Designing a nanobody against a bacterial YdhG-like protein

The target is a bacterial YdhG-like domain-containing protein: MTSPAHQAIIDKIDPQKRQEIQQLHDLITSIVPDWEQWETKGIMGWGRYSYQGSSKACSGEWFHIGLSANKTGLSVYIIPSDENGMLPEQAKDKLGVASIGKSCIRTKSITKLNLPELEKLLKQAKSIIDS

The starting nanobody, numbered sequentially along its chain: QVQLQESGGGLVEAGGSLRLSCLGSGLISLFSSVGWFRQAPGKEREFVASINIDDGTTNYADSVKGRFTISRDNAKNTVYLQMSSLKPEDTAVYYCAGFRGPFYSVWGQGTQVTVSS

A model of the two together, with the target as the first chain:
Amino acid sequence: MTSPAHQAIIDKIDPQKRQEIQQLHDLITSIVPDWEQWETKGIMGWGRYSYQGSSKACSGEWFHIGLSANKTGLSVYIIPSDENGMLPEQAKDKLGVASIGKSCIRTKSITKLNLPELEKLLKQAKSIIDS
Amino acid sequence: QVQLQESGGGLVEAGGSLRLSCLGSGLISLFSSVGWFRQAPGKEREFVASINIDDGTTNYADSVKGRFTISRDNAKNTVYLQMSSLKPEDTAVYYCAGFRGPFYSVWGQGTQVTVSS
Repeated sequence: MTSPAHQAIIDKIDPQKRQEIQQLHDLITSIVPDWEQWETKGIMGWGRYSYQGSSKACSGEWFHIGLSANKTGLSVYIIPSDENGMLPEQAKDKLGVASIGKSCIRTKSITKLNLPELEKLLKQAKSIIDS
Repeated sequence: QVQLQESGGGLVEAGGSLRLSCLGSGLISLFSSVGWFRQAPGKEREFVASINIDDGTTNYADSVKGRFTISRDNAKNTVYLQMSSLKPEDTAVYYCAGFRGPFYSVWGQGTQVTVSS
């Protein structure tokens, strides 16, 4: 199910990328169907939590899983970590053709991703948060 | 990637005023908030003021409330710190920093503010 907040973002995405974004959206939603769908900074988020960093400037709300697109590509964000750190970083050699940050997976197309590995990471994130 | 650069520091007499600027190279609207921090010699860096980039909500350290004002101009990718009634204990290197969620931050190189008695 796509929330109005997510649908509004999808409708603004370049038509050339919209089908791939919808496929990723469907995958994420199938894994975390009960997590809140909301939006911040143009990123479609699943899950909402409050954070407070080392100073008052670093507090707010954030998502556990995020999805966004721009003209150069697609970004999947996976925030939950385990005892070894951030999940995308740990899988950087297994995710296919992607630029991997600590919590972010960037690619030009989902056809370049190892989708089974991405699905594994999303399920790990669900397990960490829902347990 | 947004870079931040401070300017406007200098030497000022106690009771005086300075305006600091924090210029972003582009995408400052991607930050959730921008803040000013300061570090005096031999001390830990401390929070001074922050502004939420979207709604303009501000926060201040107790030591600067009523004397400092933070503001933003998103079109110019700039955040300002207006400092008034300056005291010698305000002497520090002032840093601006942008924050996006719990783990992402960008810090400027700092600008020296020196308040003489």

Every structure and every effect on binding described here comes from computation, not from an experiment.

What does L30E + G101L + P102W do to the starting design, our first reference? Predicted binding is weaker. In the reference, L30 in CDR1 grazes the target's K41, while in CDR3, G101 skirts the target's Y51 and W62 and P102 rests against both rings. The variant cannot be placed reliably. Two bulkier residues may crowd that aromatic surface, but the three substitutions cannot be judged separately.

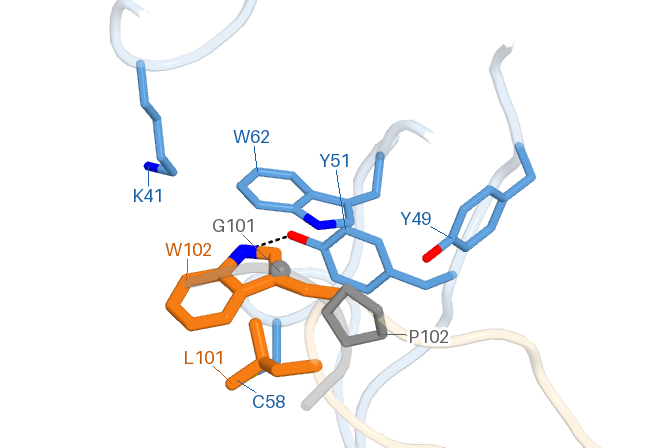
P102W and G101L near the target's K41, Y51 and W62, with old side chains in gray, new ones in orange and target residues in blue. In every panel, a dashed line is a polar contact in that particular model; a bond that most other predictions lack is treated as absent in the text.

How does S32A + S50Y + R100I fare? It makes predicted binding much weaker. Originally, S50 in CDR2 lies against the target's A57, while S32 in CDR1 and R100 in CDR3 only brush the target. A tyrosine might not fit where the small S50 sits, though with three substitutions and no dependable model of the complex, that is a guess.

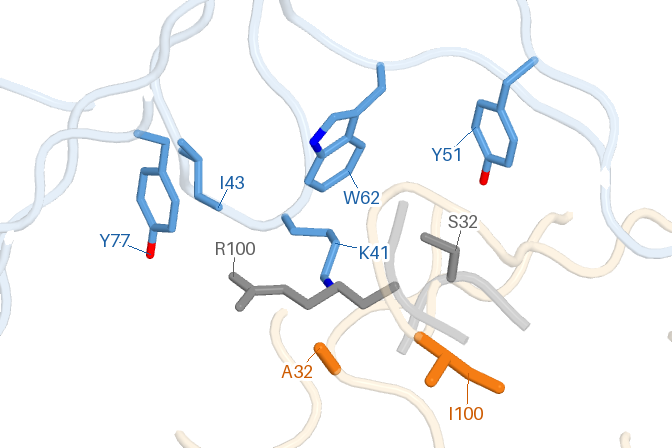
R100I and S32A with the target's K41, I43, Y51, W62 and Y77.

What about D54S alone, in CDR2? Predicted binding is far weaker, and the binder's placement becomes uncertain. D54 forms a salt bridge with the target's K41, a residue that also takes hydrogen bonds from the backbone of the binder's S29 and F31. Serine is shorter and uncharged, so the result suggests that pairing this lysine with a negative charge helps anchor the interface.

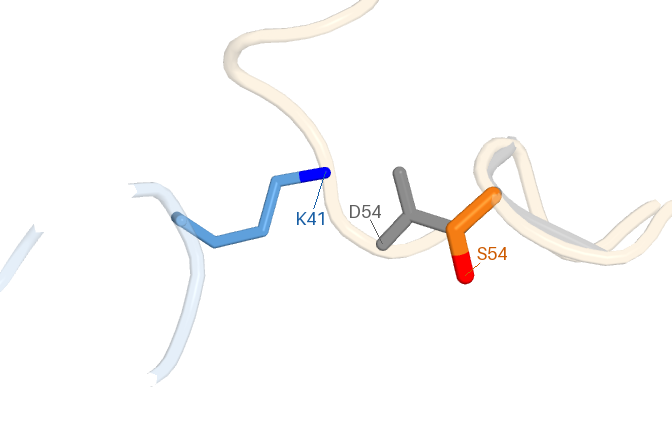
D54S laid onto the reference pose, beside the target's K41.

What happens with F103Y in CDR3? Predicted binding weakens. F103 sits against the target's I79 and M86, two hydrophobic loop residues. Tyrosine adds only a hydroxyl, yet the model no longer settles on a clear arrangement. The extra polar group may lack room or a hydrogen-bond partner there.

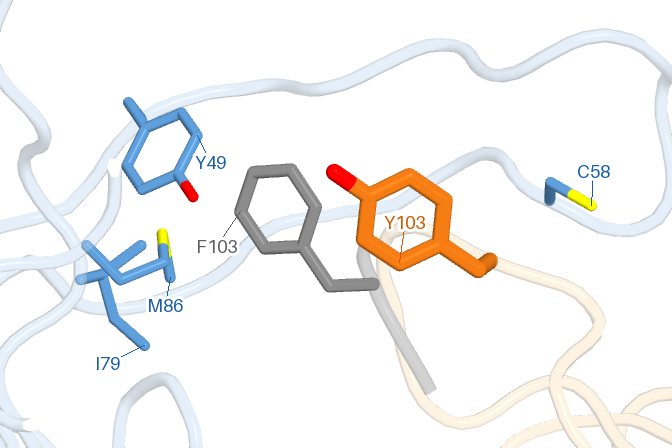
F103Y laid onto the reference pose, with the target's Y49, I79 and M86.

And F103M at the same position? Predicted binding is essentially unchanged. Methionine keeps the contact with the target's M86 but loses the one with I79. Together with the tyrosine result, this suggests that a nonpolar side chain matters more here than an aromatic ring. The starting design remains the reference.

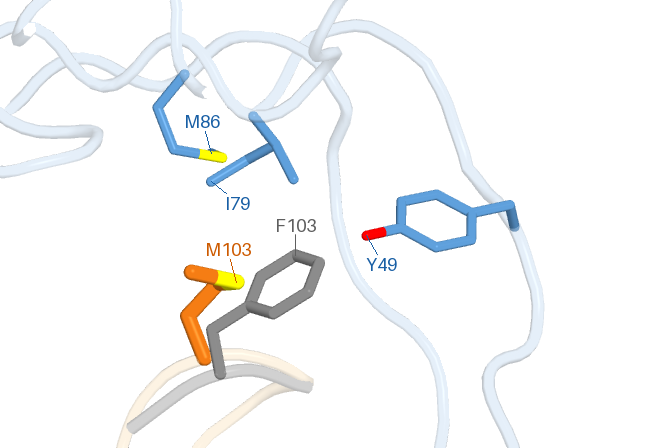
F103M with the target's Y49, I79 and M86.

Where does L30F + S33W + R100F take the design? Predicted binding is much stronger. In CDR1, S33 had a hydrogen bond to the backbone of the target's A57. W33 instead lays its broad ring against A57 and C58 and bonds to the backbone of the target's S59. In CDR3, R100 only skimmed the target's I43, W62 and Y77, whereas F100 nestles against all three, a plausible match of a nonpolar ring to a hydrophobic patch. F30, like the leucine before it, just grazes the target's K41.

CDR2 adjusts too: the binder's S50 trades its side-on contact with A57 for a hydrogen bond to that residue's backbone, and the binder's N59 now touches A57 and bonds to it as well. The contacts point to W33 and F100, although this step cannot divide the credit. All three substitutions enter the new reference.

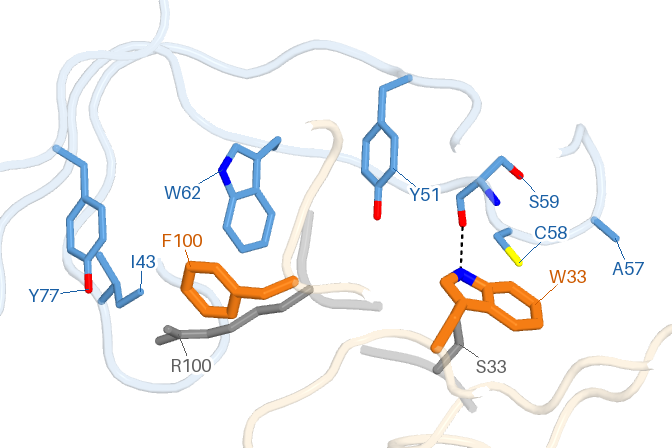
R100F and S33W with the target's I43, A57, C58, S59, W62 and Y77.

What comes of adding F31Y + S50D + N59S? The result is far weaker predicted binding, with no trustworthy placement. In the reference, the backbone of F31 bonds to the target's K41, and the binder's S50 and N59 both bond to the backbone of the target's A57. Aspartate could put an unwelcome charge by that backbone, and serine may be too short to stand in for asparagine, but neither substitution is isolated.

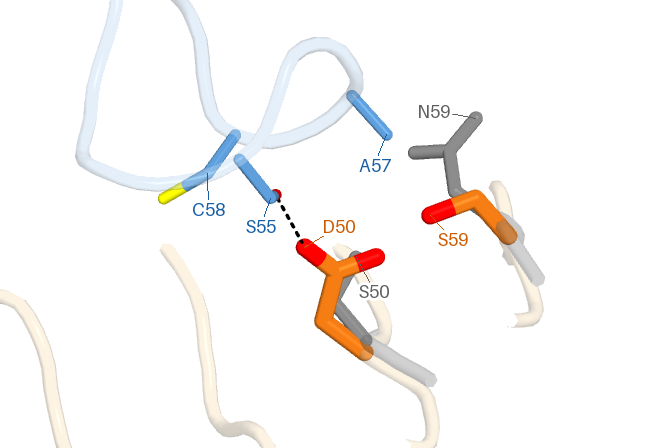
S50D and N59S with the target's S55, A57 and C58.

How does the design respond to S32R in CDR1? Predicted binding becomes much weaker. S32 lightly touches the target's K41, Y51 and W62, while arginine makes equally light contact with K41, G60 and E61. Such marginal contacts do not explain so large an effect. A long, positively charged side chain may disturb the loop or sit poorly near the target's lysine.

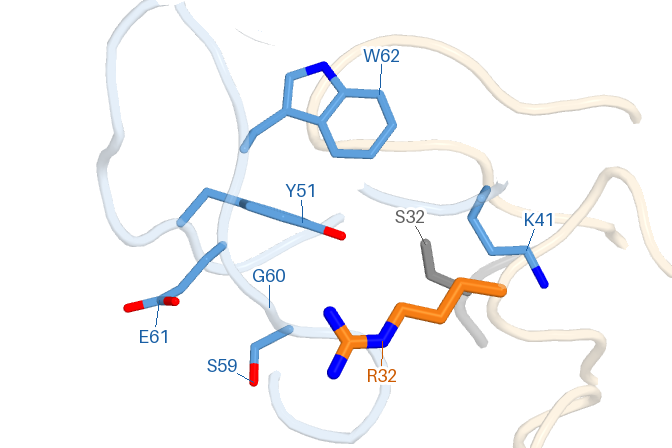
S32R with the target's K41, Y51, G60, E61 and W62.

What does F99S in CDR3 bring? Stronger predicted binding. F99 leans on the target's C58, and serine keeps no consistent contact at all, but other residues compensate. W33 gains contact with the target's S59, and the framework residues F37 and F47 reach the target's A57 and K56, respectively, while the binder's N59 lets go of A57. Removing the ring may allow this target loop to settle more comfortably against the nanobody. F99S is carried into the reference.

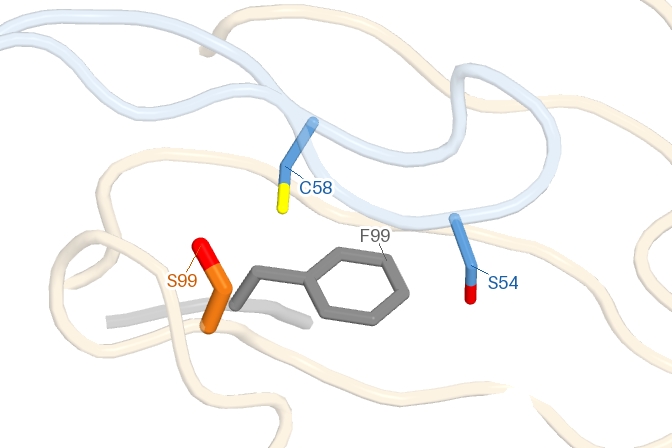
F99S with the target's S54 and C58.

What is the effect of Y104D, further along CDR3? Predicted binding is weaker. Y104 lies against the target's A57 and C58 and hydrogen-bonds to the A57 backbone, while the short, charged aspartate holds on to neither. The binder also moves: W33 loses its hold on the target's S59 and meets its S54, and F37 leaves A57 for the target's S54 and C58. Tyrosine appears to help keep this loop in position.

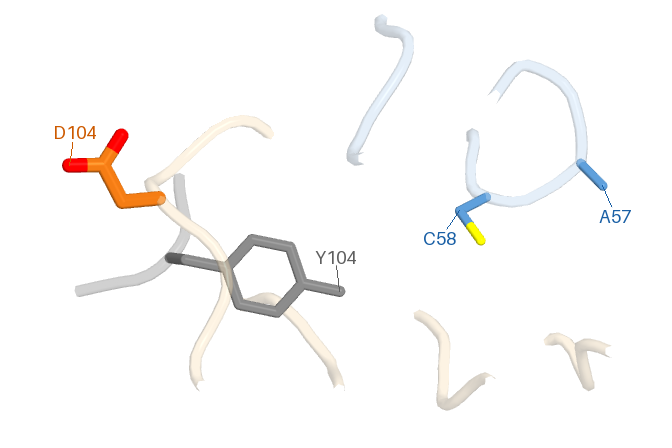
Y104D with the target's A57 and C58.

How does F30Y + F100W + Y104H compare? This also weakens predicted binding. Y30 stays peripheral, by the target's K41. W100 retains the target's I43, W62 and Y77 but misses F63, which F100 reaches in the current reference. H104 loses the tyrosine's contacts, and the binder slips just as it did with Y104D, with the same changes at W33 and F37. That resemblance implicates the loss of Y104, without clearing the other two substitutions.

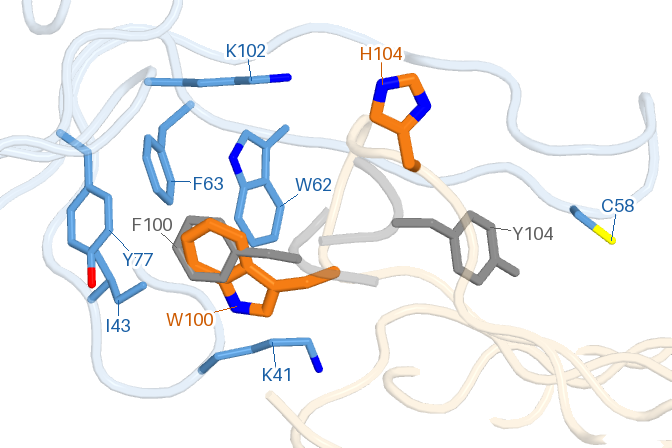
F100W and Y104H with the target's I43, C58, W62, F63 and Y77.

What does S32N do in CDR1? Predicted binding stays about the same, and the reference keeps its serine. Asparagine brushes the same target residues, K41, Y51 and W62, though elsewhere S50 loses some contact with the target's A57. Position 32 seems to accept a modest, neutral polar side chain much more readily than arginine.

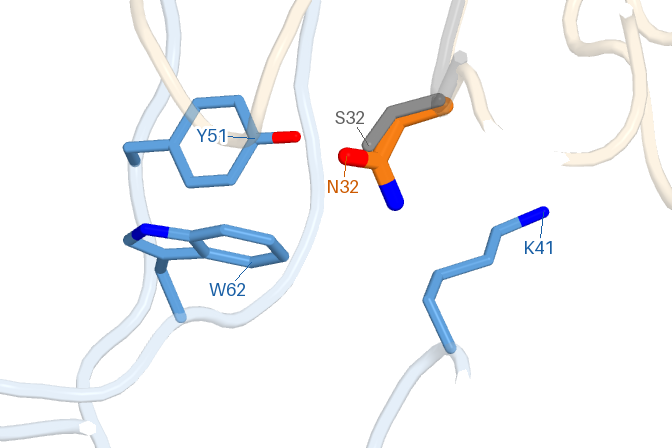
S32N with the target's K41, Y51 and W62.

What follows from S29T + G101K + Y104F? Predicted binding is far weaker, and the complex cannot be modelled with confidence. All three original residues make hydrogen bonds to the target: S29 through its backbone to K41, G101 through its backbone to Y51, and Y104 to the backbone of A57. Phenylalanine lacks tyrosine's hydroxyl, and lysine may not suit a loop shape that glycine permits. Any of the three substitutions could contribute.

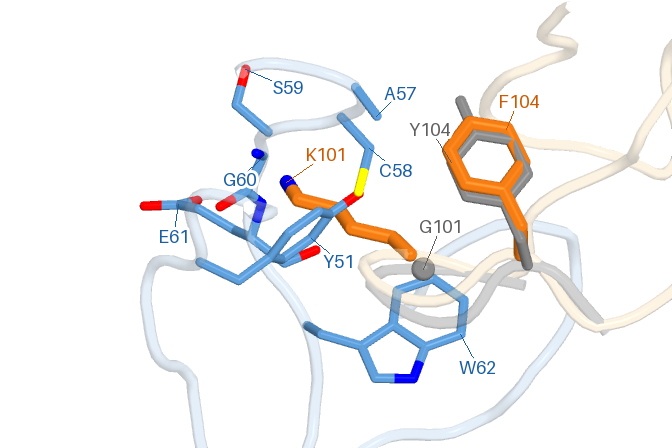
Y104F and G101K laid onto the reference pose, with the target's Y51, A57, C58 and W62.

What if W33S restores the starting residue in CDR1? Predicted binding turns much weaker. Tryptophan covers the target's C58 and S59 and bonds to the S59 backbone, whereas serine hardly reaches either. The loss spreads to CDR2, where S50 gives up contact with the target's A57, and N59 loses both its contact and its backbone hydrogen bond with the target's K56. This single substitution shows that W33 matters in its own right.

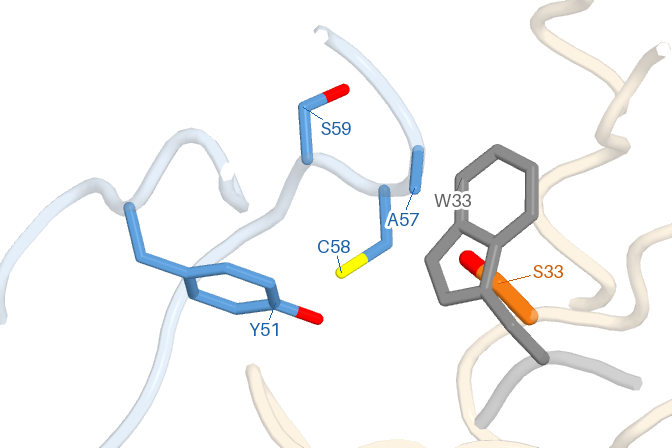
W33S with the target's Y51, A57, C58 and S59.

And how does W33L do? Here too predicted binding is much weaker, and no reliable placement emerges. Leucine is hydrophobic but offers neither tryptophan's flat surface nor its ring NH for the target's S59 backbone. Since serine also falls short, the site probably calls for size and hydrogen bonding together.

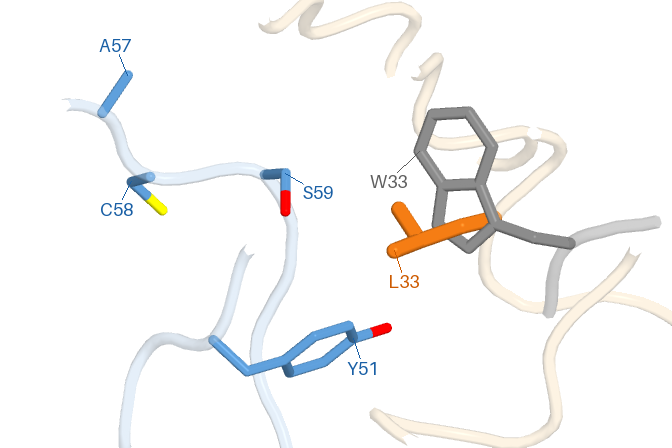
W33L with the target's Y51, A57, C58 and S59.

The best design overall carries L30F + S33W + F99S + R100F, with a confidently modelled interface and much stronger predicted binding than the start: QVQLQESGGGLVEAGGSLRLSCLGSGLISFFSWVGWFRQAPGKEREFVASINIDDGTTNYADSVKGRFTISRDNAKNTVYLQMSSLKPEDTAVYYCAGSFGPFYSVWGQGTQVTVSS

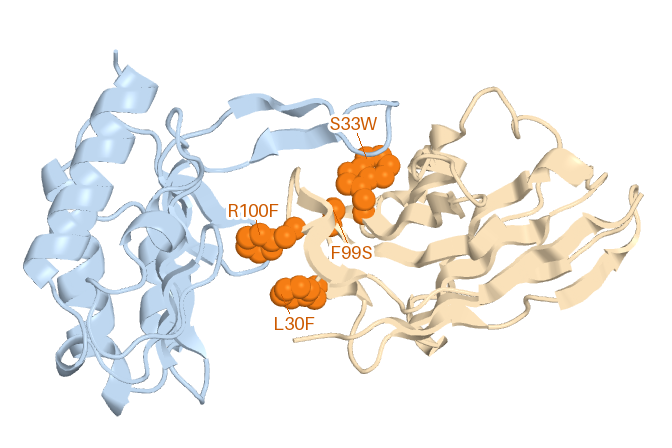
The whole final complex, with the target in pale blue, the binder in pale orange and side chains that differ from the start as orange spheres.

So what does this target want from a binder? Along its stretch from S55 to S59, the predictions favor aromatic surfaces combined with hydrogen bonds to its backbone. The binder's W33 and Y104 supply both, supported by F37 and F47 in the framework and the polar S50 and N59 in CDR2, with a small serine preferred over phenylalanine at 99. The target's K41 calls for a negative charge at binder position 54, alongside the backbone bonds from S29 and F31.

On the target's hydrophobic surfaces, the favored design sets F100 against I43, W62, F63 and Y77, keeps the compact G101 and P102 by Y51, and meets M86 with phenylalanine or methionine at 103. The predictions argue against removing the charge at 54, replacing W33 with serine or leucine, or placing arginine at 32, tyrosine at 103 or aspartate at 104. Larger residues at 50, 101 and 102 also deserve caution, though they appear only in combinations.